Scientist: The target is the putative catalytic core domain-containing protein of the MazG NTP pyrophosphohydrolase type from Robbsia andropogonis.

Target sequence: MDNQKNFLNEDWSHFSKAAIEAAECGNLSNAEPLLRQLHKMALVSSGVGELLAMYQANAVREDAYGERDSGDPMEPPVSRFTMLALMNVAEYACRSMTSDVESLAKWVDRHGVKVQK

Starting minibinder: SLLKLFQRINLVLQAALAMVEDEDEEEEEEEEEKEKEKKILKESLEDVLEYLEEVEDDEELDEEEEEAKEKAMKVARKIIKKLEKQ

Modelled complex:
Amino acid sequence: MDNQKNFLNEDWSHFSKAAIEAAECGNLSNAEPLLRQLHKMALVSSGVGELLAMYQANAVREDAYGERDSGDPMEPPVSRFTMLALMNVAEYACRSMTSDVESLAKWVDRHGVKVQK
Amino acid sequence: SLLKLFQRINLVLQAALAMVEDEDEEEEEEEEEKEKEKKILKESLEDVLEYLEEVEDDEELDEEEEEAKEKAMKVARKIIKKLEKQ
Repeated sequence: MDNQKNFLNEDWSHFSKAAIEAAECGNLSNAEPLLRQLHKMALVSSGVGELLAMYQANAVREDAYGERDSGDPMEPPVSRFTMLALMNVAEYACRSMTSDVESLAKWVDRHGVKVQK
Repeated sequence: SLLKLFQRINLVLQAALAMVEDEDEEEEEEEEEKEKEKKILKESLEDVLEYLEEVEDDEELDEEEEEAKEKAMKVARKIIKKLEKQ
């Protein structure tokens, strides 16, 4: 059973135990920036995906709330103001990720190309 | 119902936290555009915190819902604290 502790995020273990241990010890030469970036991409992808799901569910909830039966209180939907705030948070993460990917591409040119040769 | 919502908000916040934690602020040159982005992020996080606090005041939450809400609030506050140290 390859059940490993994720040193980057204890709730996430997409990497093999051998890969994590090699990165921690420096034995996975020139791969740590790639592993770190993959972790961040997973978190951003997940967060943006959840925002989109939340937005879609909230649109349905807005319709239901506007047509709710009298006498049976229904929780109001998330306001557009709050939804915009969440969108701003997600936008920041996406813009920052794009910048990080560009930096990683330069790193690959300096180090990854040598490994291939 | 509210449990799922709080968990989704937490995942949005986790995305931003991941990017803020790896950010360096060693750039002493012009950072006016980045400073503007961080100000908007901070204000947006404060708005999310206000929403979460209002839900607590207006709703009876079970233990799971309250725990999920508190986790999301902790993440938002952590991001704000890191932005203030930059």

All structures and binding effects here are computed predictions rather than measurements.

What does the binder mutation K85A do?

Colleague: Predicted binding is essentially unchanged. Position 85 lies in the binder's third helix, where neither lysine nor alanine keeps steady contact with the target. The starting design remains the current lead.

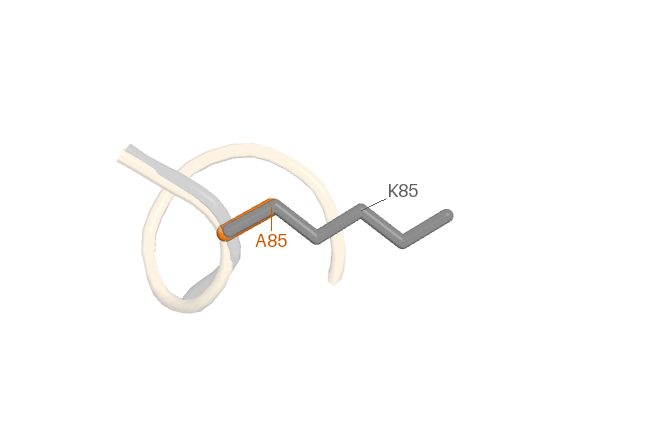
K85A, with no target residue near enough to draw; close-ups show old side chains in gray, new ones in orange and target residues in blue. Here and below, any dashes link polar atoms that lie close in one sampled model; the description keeps to bonds found in a majority of the models.

Scientist: And S44D, in the binder's second helix?

Colleague: It makes no real difference to predicted binding. Serine rests against the target's A85 and hydrogen-bonds to its N88. Aspartate keeps both interactions and also packs against N88, while the binder's L45 loses touch with the target's V89. Either small polar residue seems to serve, and serine stays.

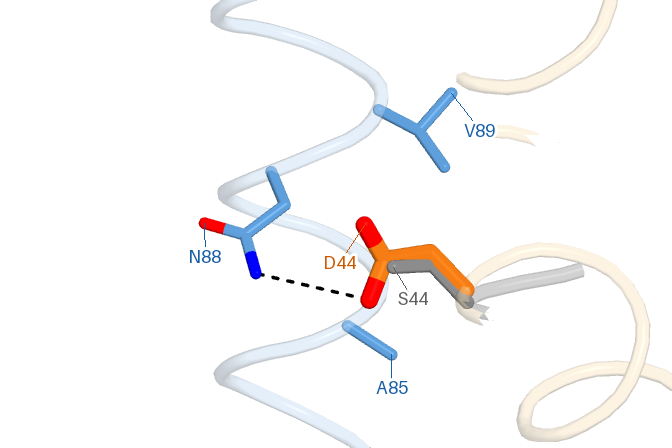
S44D with the target's A85, N88 and V89.

Scientist: How does V48F fare, one turn along that helix?

Colleague: It brings a large predicted loss. Valine sits against the target's A85 and L86, whereas the phenylalanine mutant has no reliable bound pose. Both side chains are hydrophobic, so the likely problem is size: the ring may not fit between closely packed helices.

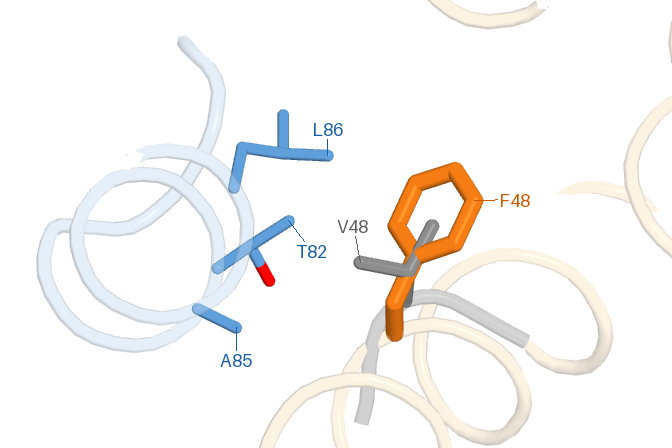
V48F with the target's T82, A85 and L86.

Scientist: What about M19H, in the binder's first helix?

Colleague: That is predicted to diminish binding. Methionine reaches across the target's K40, V44, A93, S96, M97 and D100. With histidine, the complex can't be modelled confidently. I infer that a flexible, nonpolar chain follows this surface better than a rigid, polar ring does.

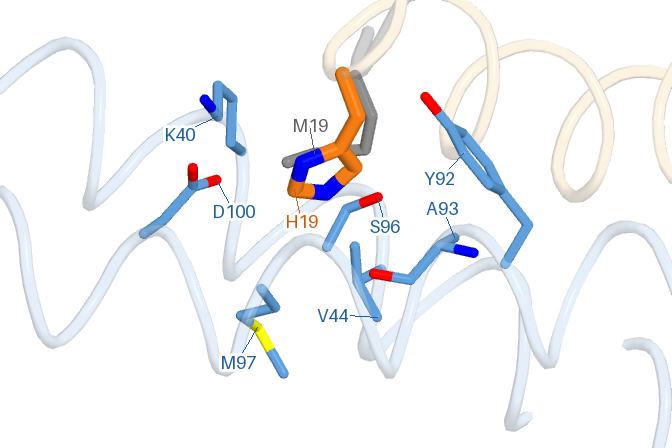
M19H amid the target's K40, V44, Y92, A93, S96, M97 and D100.

Scientist: What happens with A15H?

Colleague: Predicted binding falls sharply. The binder's A15 points its methyl group at the target's V44, and the histidine mutant yields no dependable pose. There is probably too little room for a ring, and burying its polar nitrogens could add to the cost.

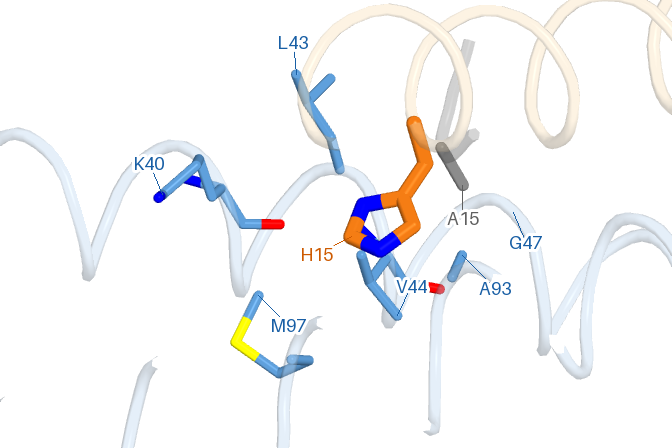
A15H laid onto the earlier design's pose, with the target's K40, L43, V44, G47, A93 and M97.

Scientist: Suppose K4R and Q14E go in together.

Colleague: The pair is neutral for predicted binding. Both positions are in the binder's first helix, and neither engages the target steadily before or after. A hydrogen bond appears between the binder's E23 and the target's S96, without evident benefit. We still have the starting design.

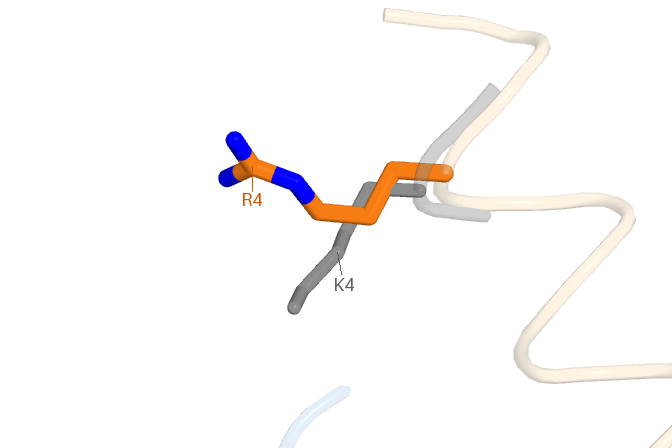
K4R, with no target residue close enough to be shown.

Scientist: What does L11A do?

Colleague: It is predicted to boost binding. Leucine in the binder's first helix lies against the target's E50, and alanine keeps that contact, so the contacts alone don't explain the gain. Perhaps a smaller group lets the helix settle more comfortably, or covers less of the charged glutamate. This mutant becomes the current lead.

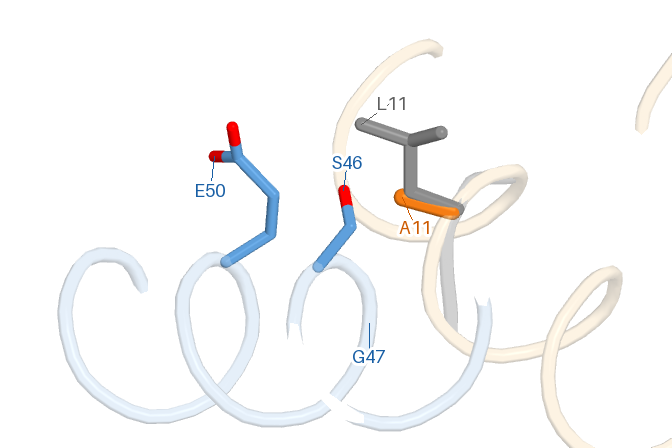
L11A beside the target's S46, G47 and E50.

Scientist: With that in place, how about A16K?

Colleague: The result is a predicted loss. Alanine in the first helix only grazes the target's V89, Y92 and A93, while lysine presses against them. The binder's V12 gains contact with the target's L86, and its E37 with Y92. However, the binder's V20 and E23 lose their hold on Y92, and its I40 leaves the target's N88. A long, charged chain in this largely nonpolar spot seems to unsettle its neighbours, so alanine stays.

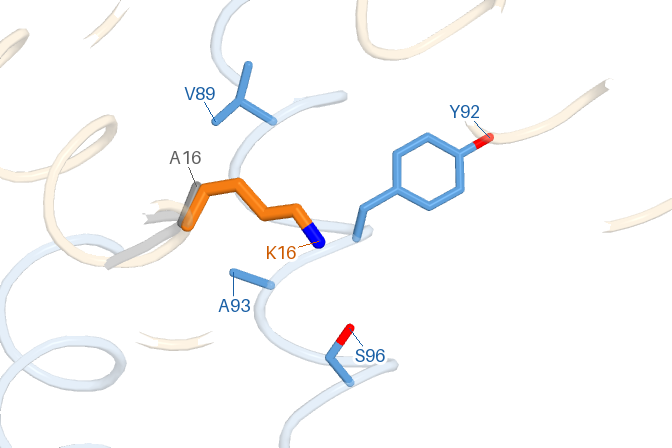
A16K with the target's V89, Y92, A93 and S96.

Scientist: And A15F?

Colleague: It is predicted to diminish binding greatly. In place of alanine's contact with the target's V44, we get no trustworthy pose. Phenylalanine is nonpolar yet fares as poorly as histidine, which points to bulk as the shared problem.

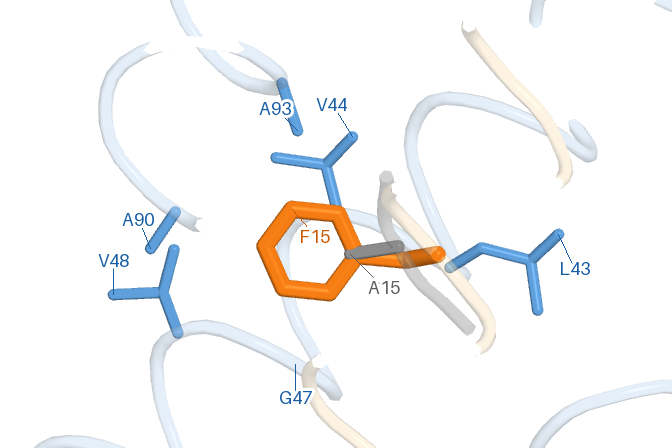
A15F with the target's L43, V44, G47, V48, A90 and A93.

Scientist: What comes of pairing A11Y with A18W in the first helix?

Colleague: Together they give a predicted loss. Tyrosine still meets the target's E50, and tryptophan extends alanine's contact with the target's L43 to H39 and K40. Meanwhile the binder's M19 loses the target's D100, and the binder's D22 ends up near that like-charged residue. The added bulk may shift the helix, though I can't assign that to either ring. Neither is kept.

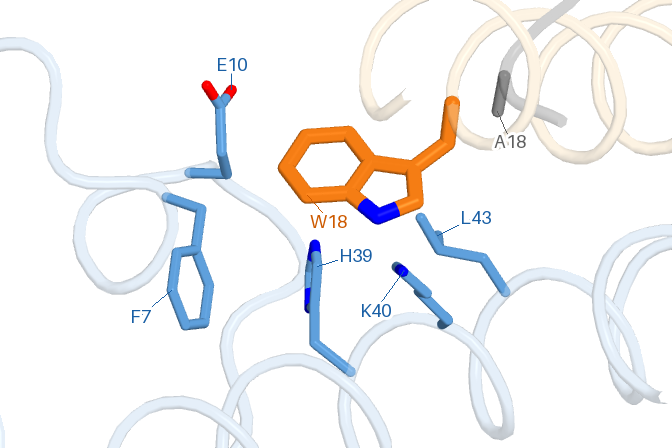
A18W with the target's F7, E10, H39, K40 and L43.

Scientist: How do L41K and L45M do together, in the second helix?

Colleague: They are predicted to diminish binding. The binder's L41 covers the target's V89 and Y92; lysine keeps only Y92 and brings its positive charge near the target's R95. Methionine at 45 preserves leucine's contact with V89. The binder's E37 gains a salt bridge to R95, and its I40 loses the target's N88. Trading hydrophobic packing for repulsion is a plausible cause, but the lysine isn't tested alone. Both leucines stay.

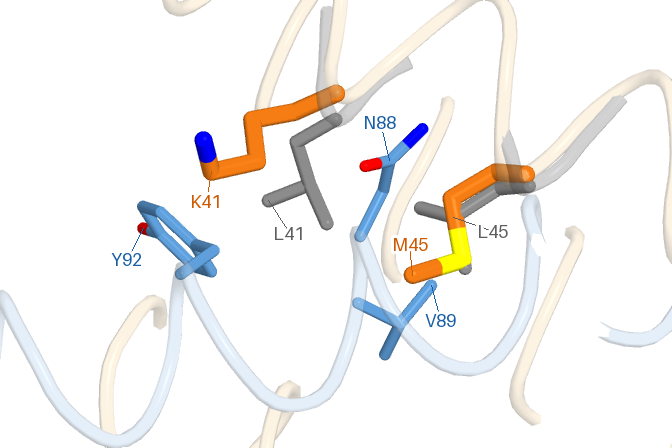
L41K and L45M with the target's N88, V89 and Y92.

Scientist: What about Q14Y?

Colleague: Predicted binding stays about level. The binder's glutamine has no lasting target contact, and tyrosine merely brushes the target's L43, apparently too lightly to matter. The current lead still carries only L11A.

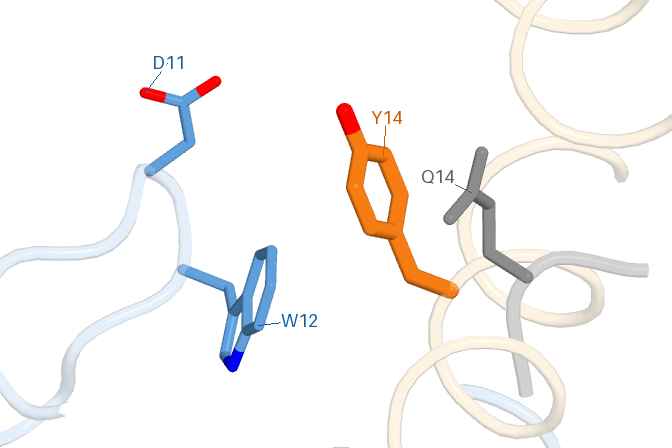
Q14Y with the target's D11 and W12.

Scientist: And A15I?

Colleague: That is a predicted loss, though a milder one than with the rings. Isoleucine keeps alanine's contact with the target's V44 and adds L43, G47, A90 and A93, but the binder's M19 comes away from the target's V44 and D100. Extra volume at 15 probably props the helix off the surface. Alanine does better than every larger replacement tried, so it stays.

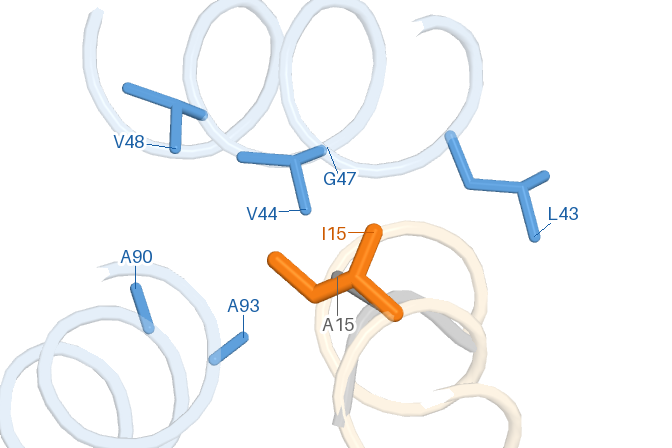
A15I among the target's L43, V44, G47, V48, A90 and A93.

Scientist: What does E37N do in the second helix?

Colleague: It gives a predicted gain. Glutamate makes only glancing contact with the target's R95, whereas asparagine lies against the target's Y92. A shorter, neutral side chain may sit more easily beside the aromatic ring, and little seems lost by giving up such a loose charge pairing. E37N joins L11A in the current lead.

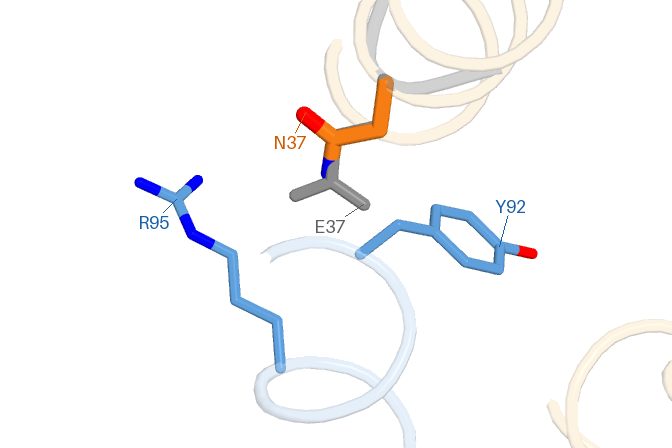
E37N, with the old binder laid onto the new pose, near the target's Y92 and R95.

Scientist: How about A18V together with K38F?

Colleague: The combination is predicted to boost binding. Valine in the first helix keeps alanine's contact with the target's L43 and adds the target's K40. In the second helix, lysine at 38 has no steady partner, but phenylalanine packs against the target's Y92. Both plausibly add nonpolar contact, though their shares can't be separated. Both enter the current lead.

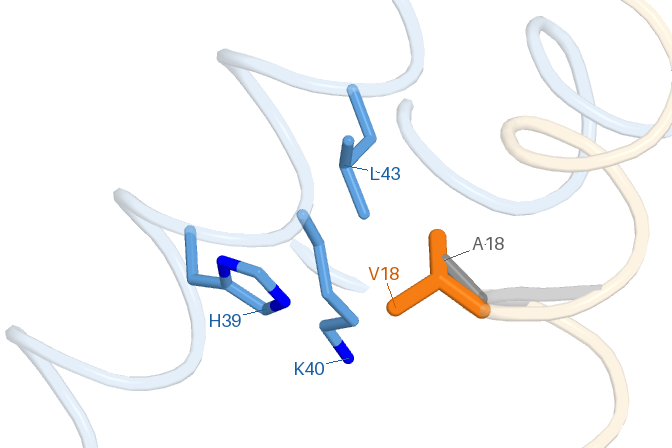
A18V with the target's H39, K40 and L43.

Scientist: What does Q14E do on its own?

Colleague: It leaves predicted binding much as it is. Neither glutamine nor glutamate holds a target contact, consistent with the earlier neutral results at this binder position. Glutamine stays.

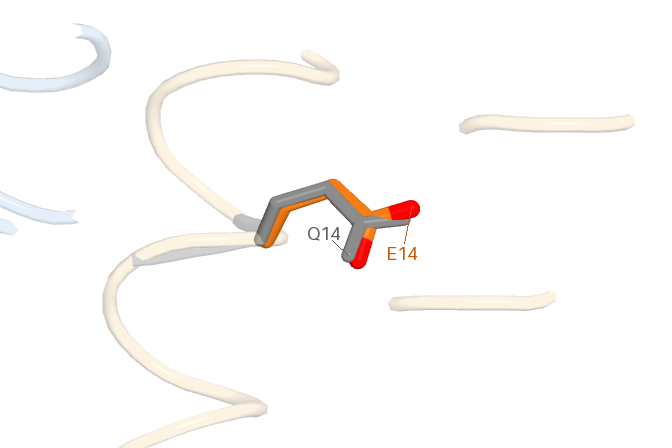
Q14E, with no target residue near enough to appear.

Scientist: And D22E with Y51F?

Colleague: This mutant shows a predicted loss. In the first helix, aspartate touches the target's R36 and K40 and forms a salt bridge with K40. The longer glutamate still touches K40, but the bridge moves to R36. In the second helix, phenylalanine retains tyrosine's contact with the target's T82.

Elsewhere, the binder's R8 loses the target's A53, its E23 gains a hydrogen bond to the target's S96, and its E59 moves away from the target's like-charged E75. These mixed changes don't settle whether the altered bridge or the missing hydroxyl is responsible, and neither mutation is kept.

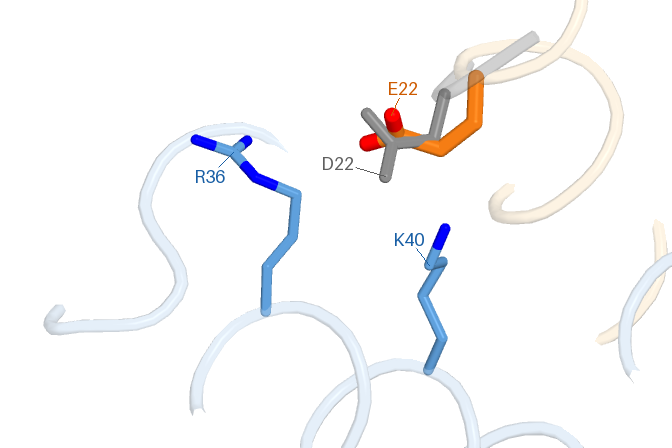
D22E with the target's R36 and K40.

Scientist: Which design is best overall?

Colleague: The one carrying L11A, A18V, E37N and K38F. It has a confidently modelled interface and a large predicted gain over the start. In this design, F38 lies against the target's Y92 and N37 no longer makes a steady contact, so asparagine's role remains uncertain.

Final sequence: SLLKLFQRINAVLQAALVMVEDEDEEEEEEEEEKEKNFKILKESLEDVLEYLEEVEDDEELDEEEEEAKEKAMKVARKIIKKLEKQ

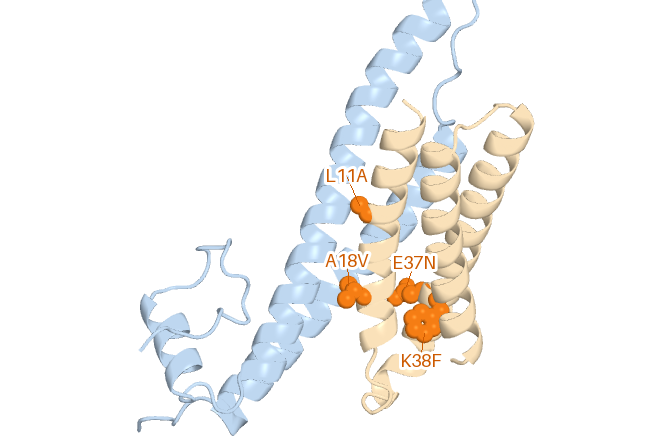
The whole final complex, with the target in pale blue, the binder in pale orange and side chains that differ from the start as orange spheres.

Scientist: So what does this target want from a binder?

Colleague: The predictions favor two helices laid closely against its helical surface, with side chains sized to fit. In the binder's first helix, they favor alanine at 11, 15 and 16, and flexible methionine at 19, spanning the target's V44, A93 and M97. Valine at 18, by the target's L43, works at least in combination with F38. The binder's L5, I9 and V12 supply hydrophobic packing along the target's L51, M54 and L86, and its R8 forms a salt bridge with the target's E50, although none of these is varied. The binder's D22 pairs with the target's K40.

In the second helix, the predictions favor compact valine at 48 against the target's A85 and L86, leucines at 41 and 45 over its V89, and a small polar residue at 44 to hydrogen-bond with its N88. Around the target's Y92, they favor neutral asparagine at binder position 37 and, alongside V18, phenylalanine at 38. Binder positions 4, 14 and 85 appear to matter little.

They argue against extra bulk at binder position 15, a large ring at 48, histidine at 19 and lysine at 16. Less certainly, because the mutations come in pairs, they also disfavor lysine at 41 and large aromatics at 11 and 18. Added contact is of doubtful value here when it pulls neighbouring residues off the target.